# Tuning a nanobody against a Prevotella TIGR02436 family protein

An arginine projects from one helix of the target, a TIGR02436 family protein from unclassified Prevotella, and meets the starting nanobody through charge, hydrogen bonding and packing. Nearby lies a hydrophobic patch bordered by charged residues. All structures and binding effects here are computed predictions that only experiments could confirm.

Target sequence: MLFGDKDIYKRCYAFALRIVNAYKFLNSEKNERVMSRQLLRCSTSVGALLCEAKFAQSRADFVNKVSVALKEANESLYWINLLHDSGYIATAAYDSVCREANEITSILASIVKNTKENTLKYDLQ

Starting nanobody: EVQLAESGGGLVEPGGSLRLSCAASGRTFSSLDMGWGRQAPGKQRELVATIGIYGFTSYVDSVKGRFTISRDNAKNTVYLQMNSLKPEDTAVYYCNAIGFIGLRVDDESWGQGTQVTVSS

Predicted starting complex, target first:
Amino acid sequence: MLFGDKDIYKRCYAFALRIVNAYKFLNSEKNERVMSRQLLRCSTSVGALLCEAKFAQSRADFVNKVSVALKEANESLYWINLLHDSGYIATAAYDSVCREANEITSILASIVKNTKENTLKYDLQ
Amino acid sequence: EVQLAESGGGLVEPGGSLRLSCAASGRTFSSLDMGWGRQAPGKQRELVATIGIYGFTSYVDSVKGRFTISRDNAKNTVYLQMNSLKPEDTAVYYCNAIGFIGLRVDDESWGQGTQVTVSS
């Protein structure tokens, strides 16, 4: 397995489910339907891109797909911050969801770094 | 509702250490974000350390490097290891638990508190 950590799929899926519930909350209780759609799109793309990376054509293609997942996770933080700063998210919920998104980002960044370092070791062995 | 019971407070000299414990019951512990807050005399309660369901931690600047929050899901317990204690750390320390559904705060509880006093 190119990831080396099956738990990241479960973490990204759980994050996506959380954001689906956030989308429902923002739509029904806050009447916010624009930023929440953007958050939903990018947050659910993280796990979907990891699923695509399982069938990457090369190591470089794998790094590219995980890097796009990183970009989507970073975009989700942008929308979370904007929703919070515009008054749609309570601070406790904001802190909690930011921790989760940052954890995922850290894991994905580590996967990218480790994959690049393993490539360097292969070249000299 | 989740119920929280703190223990481990006491009197300690400056530079000393204490370990606070908080036992949780009444809801699945592994699905709760946990934390420790404190309230010094005449001040508002401040949250000083938090730990998410996957173990990721956060601290306010005044306690970074000195306090460590941890959790044991098998024992339904969250801990706060407090090292290098200062007189400014004197406060009642409260355990905190929050359950979320997406971005909705579903359930939030605070314990009764345990006194920590740092003095000579």

Numbering runs sequentially along each chain, without an antibody scheme. Initially, binder Asp33 in CDR1 and Thr50 and Phe56 in CDR2 surround that arginine, target Arg99. From CDR3, binder Leu103 rests on the patch formed by target Ala22, Phe25, Ile89, Ala93 and Val97. Each mutant is compared with its parent, the best design so far, which stays unless replaced.

1. Tyr54→Asp + Phe56→Arg + Leu103→Ile is predicted to be strongly deleterious. In the parent, the two CDR2 rings lie against target Arg11, Arg99 and Glu103, while the leucine covers the patch. The mutant cannot be placed reliably, so the cost of trading rings for charges cannot be separated from that of altered branching.

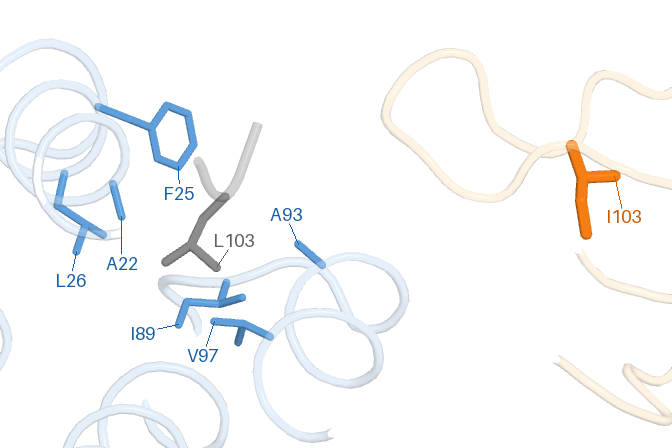
Leu103→Ile is overlaid on the parent's pose near target Phe25 and Val97, with the old side chain gray, the new one orange and target residues blue. Each close-up shows one of several predicted models, with close polar atoms joined by dashes; the text goes by what most predictions agree on, which may be fewer bonds.

2. Phe56→Lys + Leu103→Trp gives a much poorer predicted binder. Lysine replaces the ring beside target Arg99 and may be repelled by it, while tryptophan may be too bulky for the patch. No dependable pose emerges to test either idea.

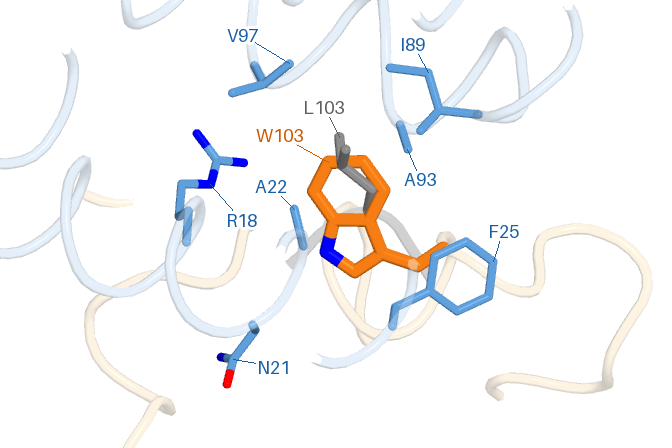
Leu103→Trp is shown with target Ala22, Phe25 and Ile89.

3. Gly99→Leu + Leu103→Met is predicted to be beneficial and becomes the parent. Flexible, nonpolar methionine keeps the patch contacts except target Ala93, and binder Phe100 gains packing against target Arg18. Binder position 99 makes no lasting target contact before or after, so any contribution is probably indirect, perhaps through stiffening CDR3.

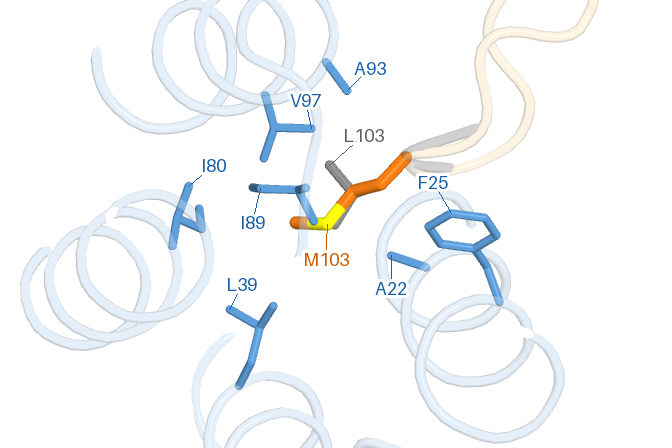
Leu103→Met is shown among target Ala22, Phe25, Ile89 and Val97.

4. Asp33→Gly + Thr50→Tyr + Gly52→Ser is predicted to weaken binding greatly. The parent's Asp33 forms a salt bridge with target Arg99 and a hydrogen bond with target Ser96. Its Thr50 hydrogen-bonds to the same arginine, which its Gly52 grazes. The mutant's placement is uncertain, but dismantling this polar network is a plausible cause.

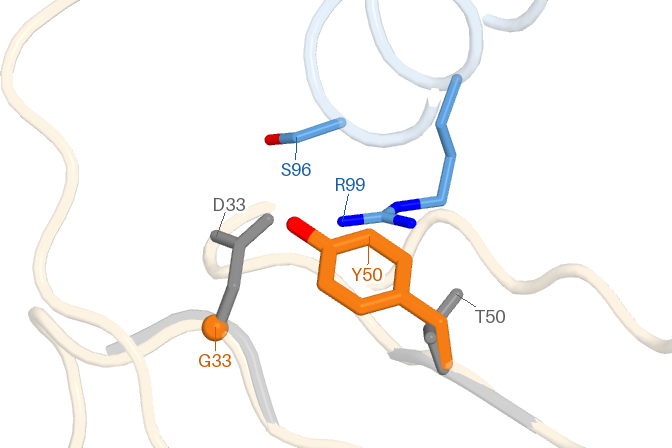
Thr50→Tyr + Asp33→Gly is overlaid on the parent's pose beside target Ser96 and Arg99.

5. Ile51→Leu + Tyr54→Pro is a far poorer predicted binder. Proline only brushes target Arg11, where tyrosine packed, and binder residue 51 loses its marginal touch on target Arg99. Binder Ser58 now meets that arginine, but the Asp33 salt bridge and Thr50 hydrogen bond disappear, as does binder Met103's contact with target Phe25. Such scattered losses suggest a distorted CDR2.

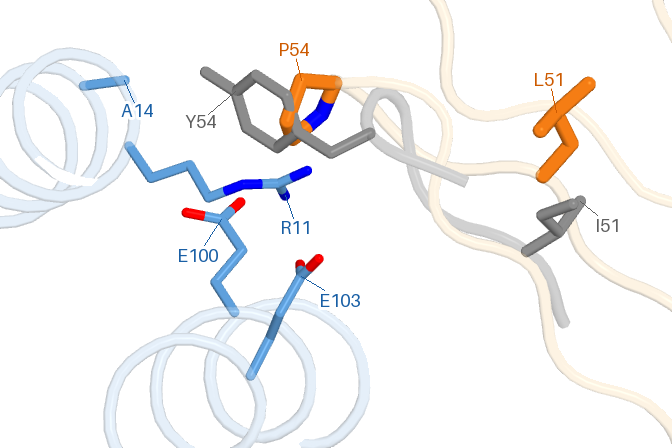
Tyr54→Pro + Ile51→Leu appears with target Arg11 and Ala14.

6. For Phe56→Gln + Ile101→Gly, the prediction is strongly deleterious. The parent's phenylalanine lies against target Arg11, Arg99 and Glu103, and its isoleucine against target Asn21. Both mutations remove nonpolar surface, and glycine may loosen CDR3, though the new contacts cannot be modelled with confidence.

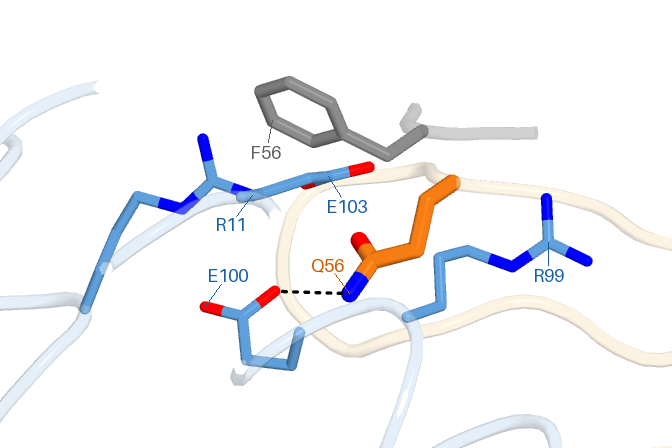
Phe56→Gln is shown beside target Arg11, Arg99 and Glu103.

7. Asp33→Glu + Tyr54→Arg + Ile98→Thr is predicted to weaken binding. Glutamate preserves the bonds to target Ser96 and Arg99, but the new arginine sits against target Arg11, where like charges probably repel. Threonine gives up a faint contact with target Ala92. Binder Phe100 also leaves target Arg18, and binder Met103 exchanges target Phe25 for Ile80.

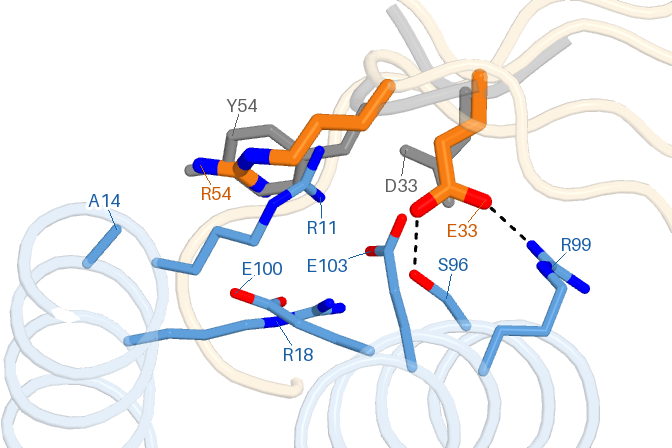
Tyr54→Arg + Asp33→Glu appears with target Arg11, Ser96 and Arg99.

8. Asp33→Trp + Phe100→His + Gly102→His yields a much poorer predicted binder. It removes the acid paired with target Arg99 and puts a more polar ring where phenylalanine met target Arg18, Ala92, Ala93 and Ser96. It also adds bulk at binder Gly102, whose backbone hydrogen-bonds to target Arg18. The resulting arrangement is unresolved.

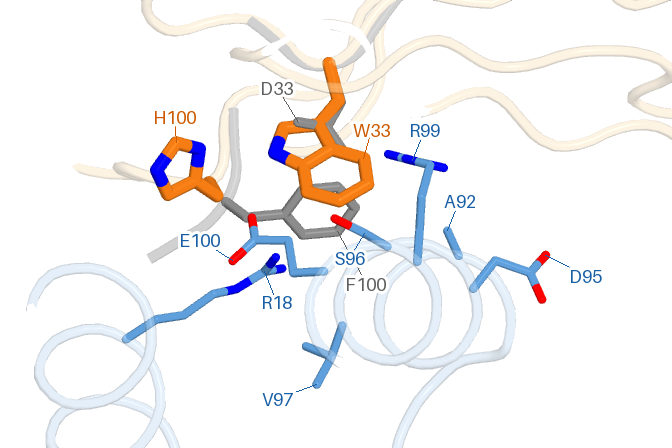
Phe100→His + Asp33→Trp is overlaid on the parent's pose near target Arg18, Ser96 and Arg99.

9. With Asp33→Leu + Phe56→Lys + Gly102→Gln, predicted binding weakens sharply. Target Arg99 would lose its acidic partner and gain a positive neighbour, while glutamine might crowd the backbone bond to target Arg18. Without a trustworthy pose, these remain inferences.

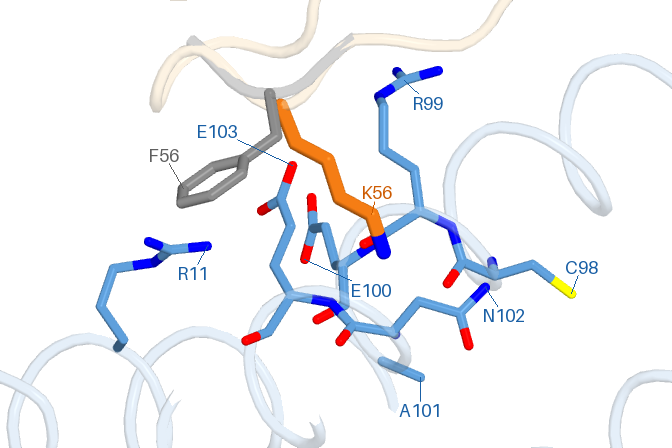
Phe56→Lys is overlaid on the parent's pose by target Arg11, Arg99 and Glu103.

10. Met103→Leu + Arg104→Gln is predicted to be deleterious. Glutamine still lies against target Phe25 but, being uncharged, cannot keep arginine's salt bridge to target Glu29, a likely cost. Leucine stays on the patch but misses Phe25, and binder Ile101 loses target Asn21.

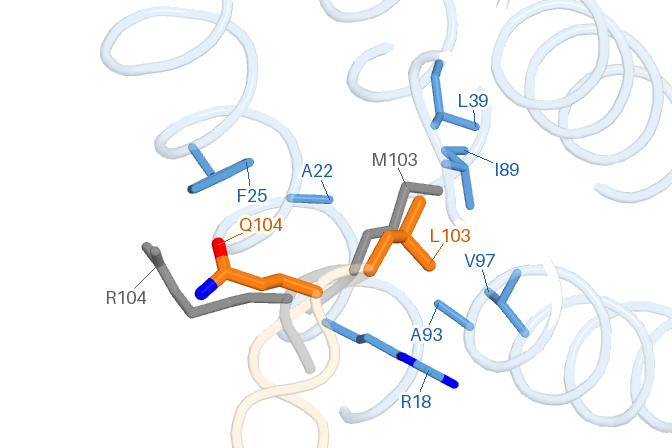
Met103→Leu + Arg104→Gln is shown with target Ala22, Phe25 and Ile89.

11. Ile98→Trp + Gly102→Asn + Arg104→Ile makes a far poorer predicted binder. Isoleucine cannot pair with target Glu29, and larger residues arrive where the parent skims target Ala92 and bonds to target Arg18. No reliable model shows which change matters most.

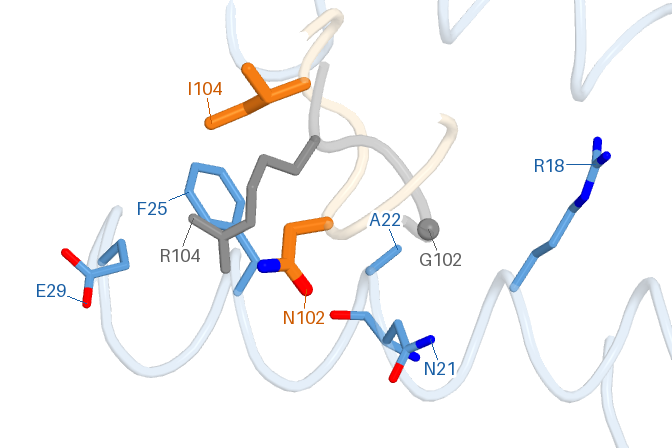
Gly102→Asn + Arg104→Ile appears beside target Arg18, Phe25 and Glu29.

12. Tyr54→Asp + Phe100→Tyr is predicted to be highly deleterious. The nanobody adopts a different pose: aspartate hydrogen-bonds to target Ser106, and the new tyrosine meets target Ile107, Ile111 and Asn114. Losing the ring at target Arg11, or adding a hydroxyl near target Ala92 and Ala93, may disfavour the original site.

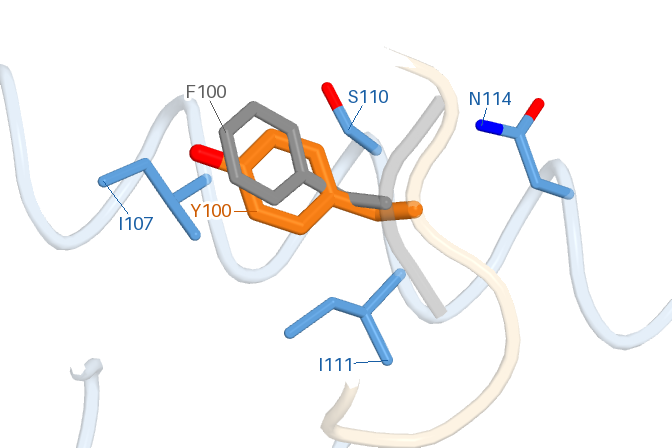
Phe100→Tyr is shown near target Ile107, Ile111 and Asn114, with the parent overlaid on the new pose.

13. Phe56→Leu + Met103→Leu + Asp107→Tyr is predicted to strengthen binding, and all three mutations carry forward. Binder Leu56 packs against target Arg99, Glu100 and Glu103, giving up Arg11 and a backbone bond to Arg99. Binder Leu103 regains target Ala93, while binder residue 107 still has no persistent contact. Met103→Leu also occurs in mutant 10, which points suspicion there toward Arg104→Gln, although nothing isolates the gain here.

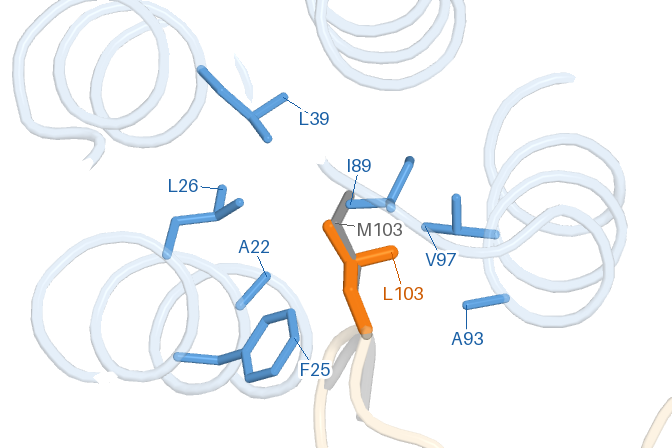
Met103→Leu is shown among target Phe25, Ile89, Ala93 and Val97.

14. Gly102→Glu + Leu103→Asn is a much poorer predicted binder. Asparagine approaches leucine in size, but burying its amide on the hydrophobic patch is probably costly. Glutamate could in principle attract target Arg18, glycine's backbone partner, yet no convincing complex emerges.

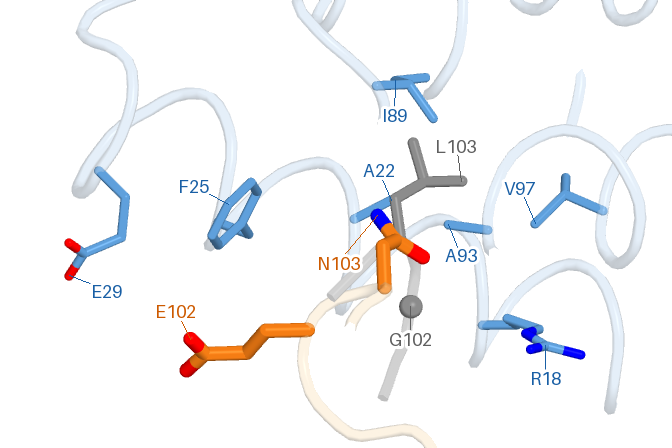
Leu103→Asn + Gly102→Glu appears with target Arg18, Phe25 and Val97.

15. Ser58→Thr + Gly102→Leu is predicted to weaken binding severely. The pose is uncertain, but the first change is conservative and affects a residue that hardly reaches target Arg99. Glycine's loss is the likelier cause, since a side chain may obstruct the backbone's approach to target Arg18.

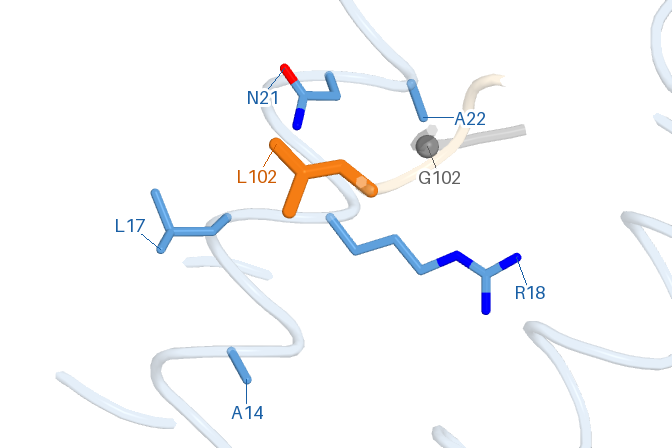
Gly102→Leu is overlaid on the parent's pose beside target Arg18 and Asn21.

16. Asp33→Pro + Ile101→Val is strongly deleterious in the prediction. Valine retains the contact with target Asn21, whereas proline keeps neither bond to target Ser96 or Arg99. The pose shifts, separating binder Thr50 from target Arg99 and binder Tyr54 from target Arg11 and Glu100. This suggests that the aspartate helps position CDR2.

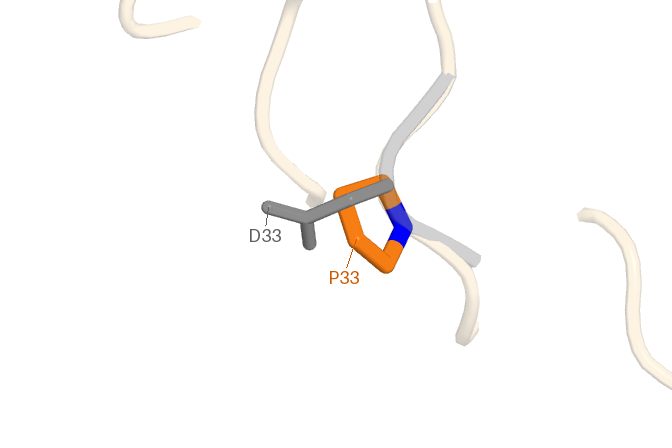
Asp33→Pro is shown with the parent overlaid on the new pose and no target residue near enough to draw.

17. Ser31→Asp + Leu56→Ser + Thr57→Ile is a better predicted binder and replaces the parent. Binder Ser56 drops leucine's contact with target Glu100, keeps Arg99 and Glu103, and adds side-chain and backbone hydrogen bonds to Arg99. Binder Ser58 gains packing on that arginine, as does binder Tyr54 on target Ala14. Binder residue 31 still lacks a steady contact and residue 57 remains marginal, so the new hydrogen bonds are a plausible but unproven explanation.

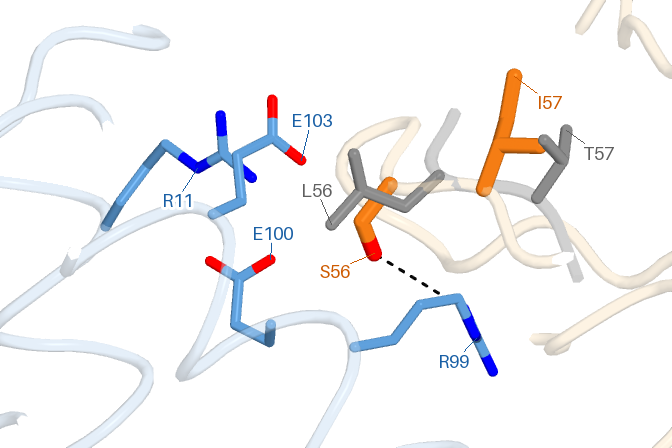
Leu56→Ser + Thr57→Ile is shown with target Arg99 and Glu103.

Mutant 17 is the best design overall, a far better predicted binder than the start, with a confidently modelled interface. It carries Ser31→Asp + Phe56→Ser + Thr57→Ile + Gly99→Leu + Asp107→Tyr.

Final nanobody: EVQLAESGGGLVEPGGSLRLSCAASGRTFSDLDMGWGRQAPGKQRELVATIGIYGSISYVDSVKGRFTISRDNAKNTVYLQMNSLKPEDTAVYYCNAILFIGLRVDYESWGQGTQVTVSS

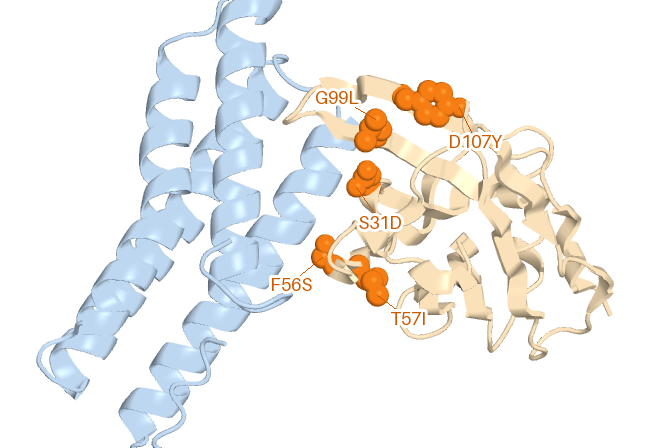
The final complex shows the target in pale blue, the binder in pale orange and side chains changed from the start as orange spheres.

The predictions favour a binder that holds two regions. Around target Arg99, they prefer a polar network: an acid at binder position 33 and small hydroxyl side chains at 50 and 56, with Tyr54 packing nearby. On the hydrophobic patch, they prefer leucine or methionine at binder position 103, supported by nonpolar Phe100 and Ile101. Binder Gly102 offers its backbone to target Arg18, and binder Arg104 pairs with target Glu29.

Because the mutations come in groups, these preferences are inferences. Still, the predictions argue against any side chain at binder position 102, losing the charge at 33 or 104, positive charges at 54 or 56, and polar or very bulky residues at 103.